# Shaping a minibinder interface against an Lsr2 family protein

The target was an Lsr2 family protein from Actinomycetes.

Target sequence: MVQKVEVLLVDDLDGGKADEIVTFSLDGVQYEIDLSSEHAAQLREELARYVGAARKVPGRRGRRPGRKAAAGQPSSREVREWAKSQGIEVSERGRIPQDVYVKFQEARG

Starting binder: SNMSPEEIEREANREIDEMVRNIRQAMRAGVSAKELRGSLFIAAILIIAGFAGAPYDARRRIKRRLQKAYREMKREIEEAEQ

All structures and binding outcomes here were computed, and none came from an experiment.

## The target's D11–G15 loop and its surroundings

The first mutant combined I45->Q, K63->R, L66->M and R71->Y, and was predicted to bind worse than the starting design, which remained the baseline. Binder I45 had rested against target L13 and L43, K63 had formed a salt bridge with target D12, and R71 had hydrogen-bonded to the target backbone at D14. The mutant could not be placed reliably. Putting polar glutamine between leucines may have contributed.

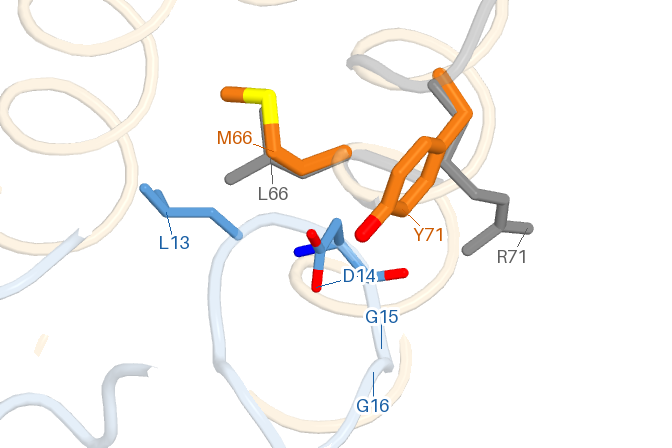
R71->Y and L66->M, laid onto the earlier pose near target L13, D14, G15 and G16, with old side chains gray, new ones orange and target residues blue. Throughout, dashed lines are the polar contacts of just the one model drawn; the discussion ignores those that don't recur across predictions.

The replacements Q67->L and R71->K were predicted to be harmful. Binder Q67 had hydrogen-bonded to the backbone of target D11 and D12, which a leucine side chain cannot do. That loss was a plausible cause, although no dependable arrangement emerged to show what either new residue did.

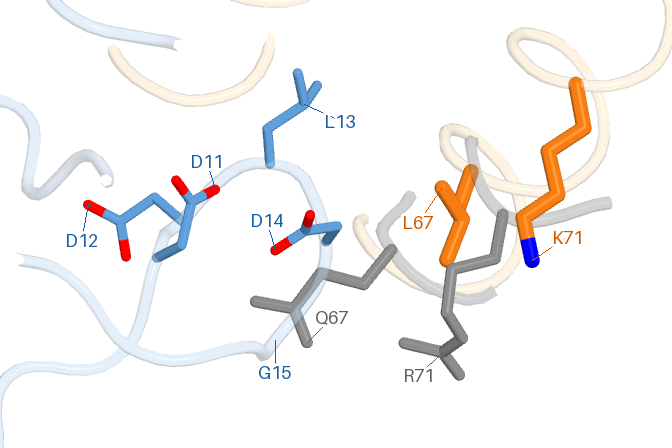
Q67->L and R71->K beside target residues D11 to G15.

Together, Y70->F and R71->I were predicted to be harmless but brought no gain, so the baseline stood. Binder F70 kept tyrosine's contacts with target L13 and D14 and added H39. I71 still touched target D14 without the backbone hydrogen bond, while binder F41 lost target E46. The arginine's bond thus seemed dispensable here.

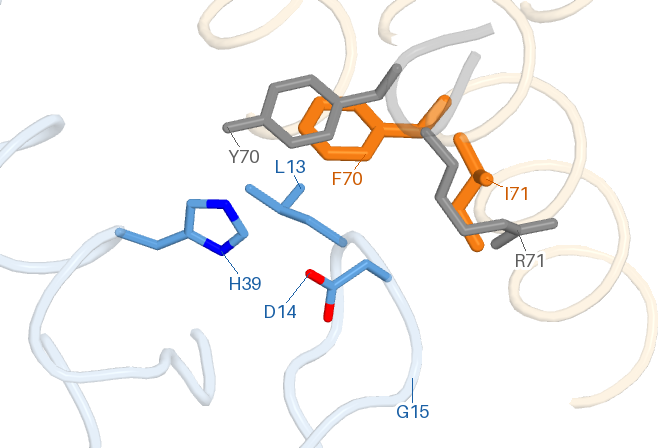
Y70->F and R71->I with target L13, D14, G15 and H39.

With A44->F and A52->T, the modelled interface deteriorated. Binder A44 had only grazed target L13, and A52 had sat against target Y31. Either site may have lacked room for a larger side chain, but the mutant's position was too uncertain to tell.

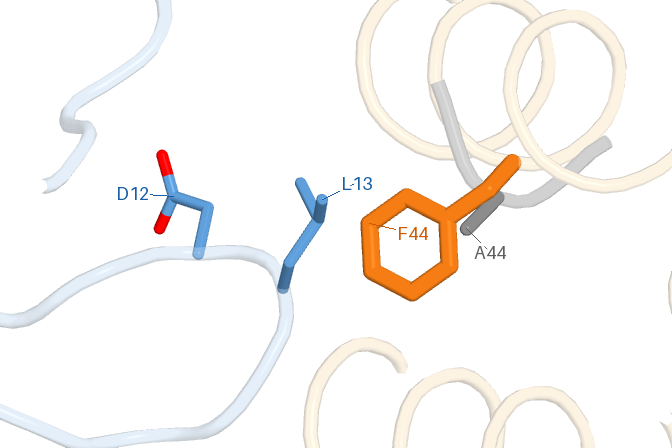
A44->F near target D12 and L13.

## Between the target's helix, strands and loop

The mutant carrying F41->L and Q67->H was predicted to bind far better and became the baseline. On the binder's second helix, L41 retained target L13, H39, Q42 and L43 but let go of E46. On its third helix, H67 hydrogen-bonded to the target backbone at D12 and G15, where glutamine had used D11 and D12. Binder K34 also gained a salt bridge with target E45, and I45 exchanged target L13 for I33. The smaller leucine may have let the helix settle more comfortably, but neither replacement was tested alone.

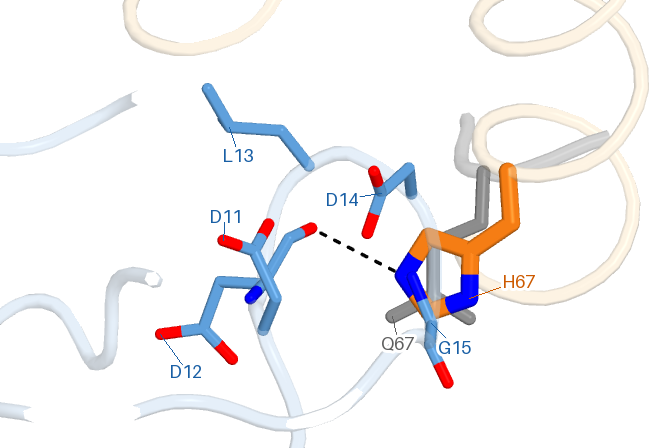
Q67->H alongside target residues D11 to G15.

R37->E with L41->A was predicted to destabilize the complex greatly. Binder R37 had made a backbone hydrogen bond to target Q42, whereas E37 brought a negative charge close to target E38. A41 only brushed target L13 and Q42, giving up leucine's broad contact. An underfilled hydrophobic site and charge repulsion were both reasonable explanations.

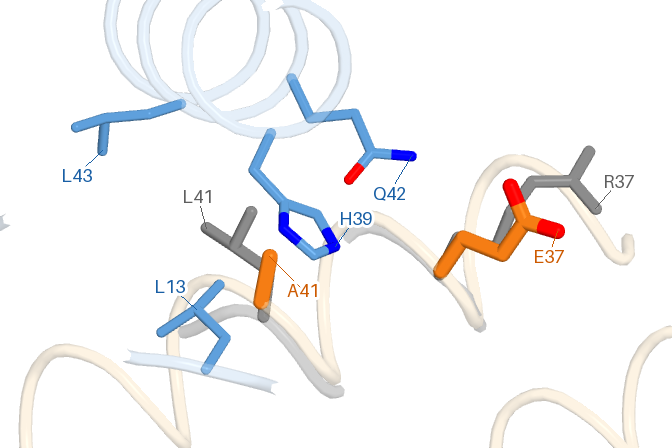
L41->A and R37->E with target L13, H39, Q42 and L43.

I45->M and R71->V left predicted binding about the same and were not kept. Binder M45 met target F24, I33 and L43 just as isoleucine had, suggesting that this patch accepted different nonpolar shapes. V71 lay against target D14 in place of arginine's backbone hydrogen bond.

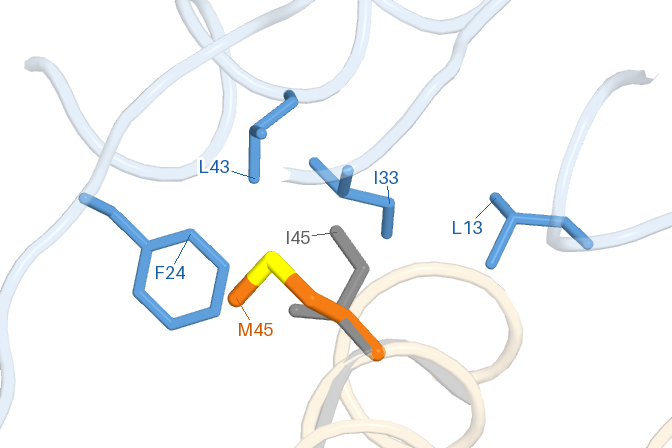
I45->M among target L13, F24, I33 and L43, with the old binder laid onto the new pose.

The next mutant, with R37->K, I42->W, K63->Q and K74->H, was predicted to bind worse. Binder K37 preserved the backbone bond to target Q42. W42 kept isoleucine's contact with target E46, added a hydrogen bond to it and reached L47. However, Q63 lost the salt bridge to target D12, H74 lost lysine's faint contact with target E38 and H39, and the binder shifted. The lost charge pair or the shift may have outweighed tryptophan's additions.

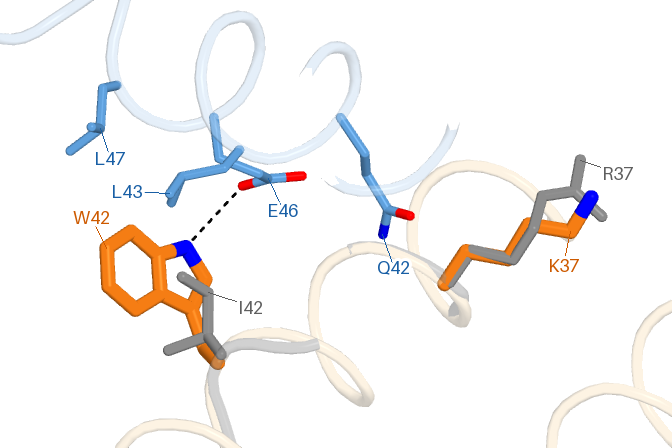
I42->W and R37->K near target Q42, L43, E46 and L47, with the old binder laid onto the new pose.

With I45->V and H67->N, the modelled interface improved, and both entered the baseline. Binder V45 kept target F24 and I33 while trading L43 for L13. N67 hydrogen-bonded to the backbone of target D12 and L13 instead of D12 and G15. A compact hydrophobe and a short amide may have fitted well around L13, though their contributions could not be separated.

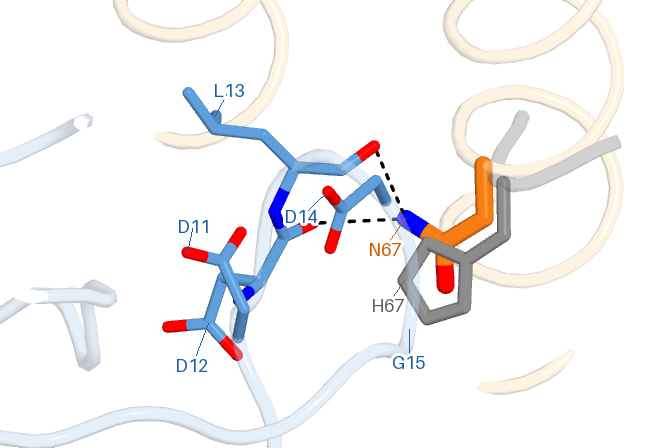
H67->N next to target residues D11 to G15.

## Around target H39 and Q42

K68->R and Y70->F were predicted to be neutral, leaving the baseline in place. Binder position 68 had no lasting contact with either side chain. F70 stayed against target L13, D14 and H39 but, lacking a hydroxyl, lost the hydrogen bond to H39. Binder K74 gained one to that histidine, perhaps compensating.

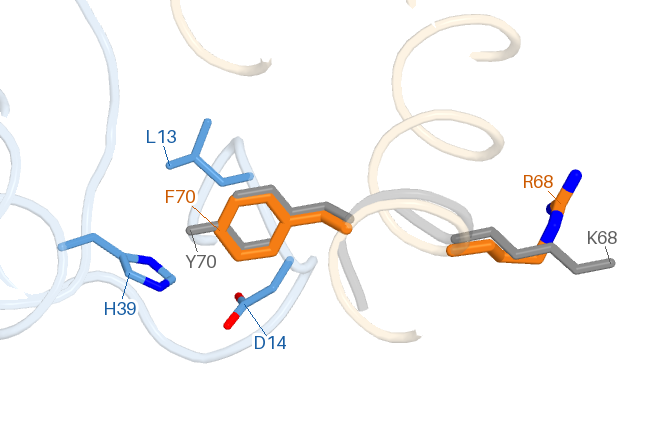
Y70->F and K68->R with target L13, D14 and H39.

The combination of R37->L, G38->L, L41->F and G50->R was predicted to be very harmful, and no convincing complex formed. Binder G38 had lain lightly against target Q42 and E46, close to where L41 nestled, while G50 had made no sustained contact. Extra bulk at 38 and 41 could have crowded the target's helix.

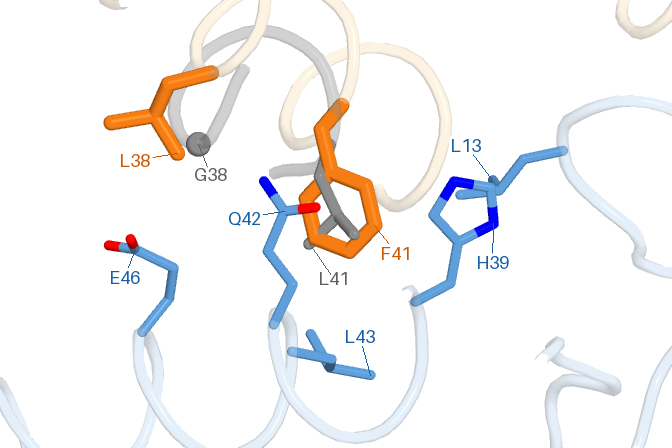
L41->F and G38->L with target L13, H39, Q42, L43 and E46.

A mutant bearing K34->S, G38->L, A52->P and N67->R was predicted to bind far worse. It removed the lysine paired with target E45, the alanine against target Y31 and the asparagine bonded to the target's loop. Its placement was unreliable, so new contacts could not be read. G38->L was again a suspect, but never an isolated one.

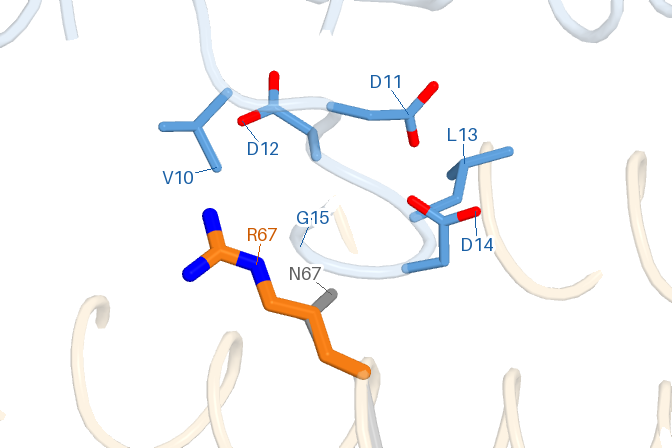
N67->R, laid onto the earlier pose beside target residues V10 to G15.

Pairing R37->E with Y70->F was predicted to be harmless, and the baseline did not change. Binder E37 merely skimmed target Q42, losing the backbone bond, and F70 kept its neighbours without bonding to target H39. This tolerance of E37 suggested that L41->A had been the larger problem earlier, although the backgrounds differed.

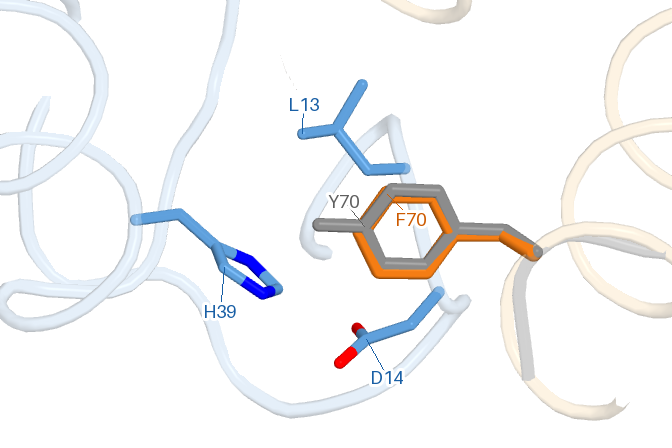
Y70->F near target L13, D14 and H39, with the old binder laid onto the new pose.

L41->E and L66->M were predicted to destabilize the complex. Binder E41 still reached target H39, Q42 and L43 but lost L13, while M66, like leucine, made only glancing contact. Binder V45 gained target L43, and A52 lost target Y31. The cost of burying a carboxylate in a largely nonpolar site was a likely reason.

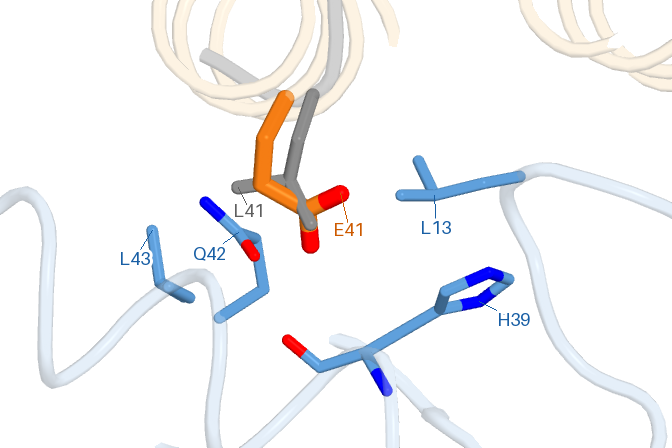
L41->E among target L13, H39, Q42 and L43.

## The acidic loop and the neighbouring strands

A44->G, D57->F, N67->H and Y70->F were together predicted to be helpful, giving a new baseline. Binder H67 kept the backbone bond to target D12, lost that to L13, and lay along L13, D14 and G15. F70 gave up its hydrogen bond to target H39, while binder K74 gained one there and a salt bridge to target D14. Binder I48 gained target I33, and K63 fitted less closely against target D12. Position 44 still only grazed target L13, and 57 stayed out of steady contact. Since Y70->F had appeared in neutral mutants, the gain probably depended on its companions.

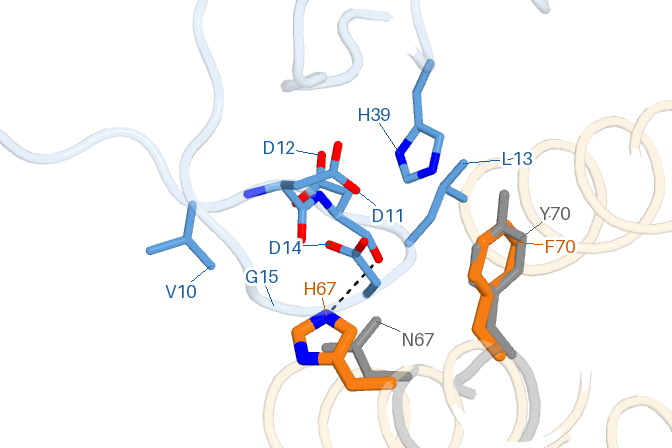
N67->H and Y70->F with target residues V10 to G15 and H39.

After I48->V and A49->I, the modelled interface was about as good as before, and neither was adopted. Binder V48 maintained contact with target D12 and I33. I49 added target F24 to alanine's contact with Y31, but binder A52 lost Y31, so the changes may have cancelled out.

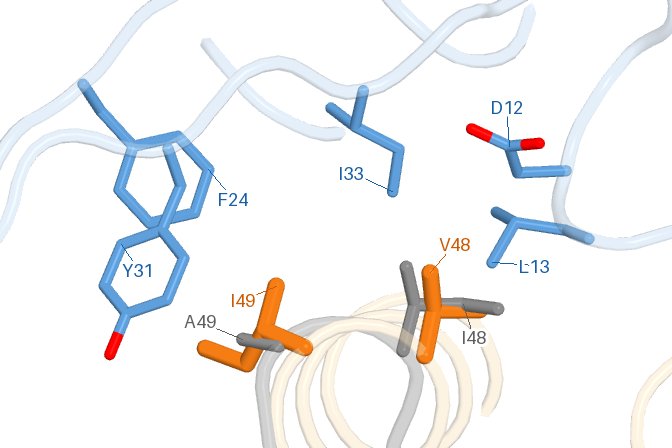
I48->V and A49->I with target D12, L13, F24, Y31 and I33.

## The whole interface

The best design carried F41->L, A44->G, I45->V, D57->F, Q67->H and Y70->F. It was predicted to bind far better than the start, with a confidently modelled interface.

Final binder: SNMSPEEIEREANREIDEMVRNIRQAMRAGVSAKELRGSLLIAGVLIIAGFAGAPYFARRRIKRRLHKAFREMKREIEEAEQ

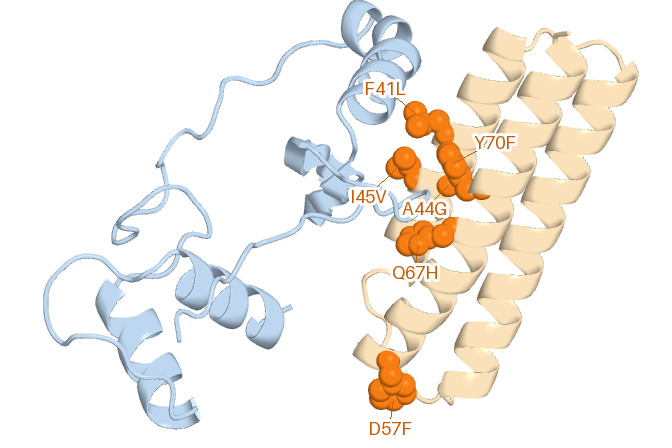
The final complex, with the target pale blue, the binder pale orange and side chains that differ from the start as orange spheres.

The predictions favored moderately sized nonpolar residues on the binder's second helix: leucine at 41, between target L13 and the target's helix, and valine at 45, against target L13, F24 and I33. Binder I42, I48, A49 and A52 extended this surface.

On the third helix, they favored histidine or asparagine at 67 to hydrogen-bond with the target loop's backbone, and an aromatic ring at 70, with or without a hydroxyl. Binder K34, K63 and K74 paired with target E45, D12 and D14, respectively, whereas R71 was replaceable.

The predictions argued against alanine or a negative charge at 41, glutamine at 45, bulk at 38 or 44, leucine or arginine at 67, and losing the charge at 63. Each warning remained an inference, because every mutant carried more than one replacement.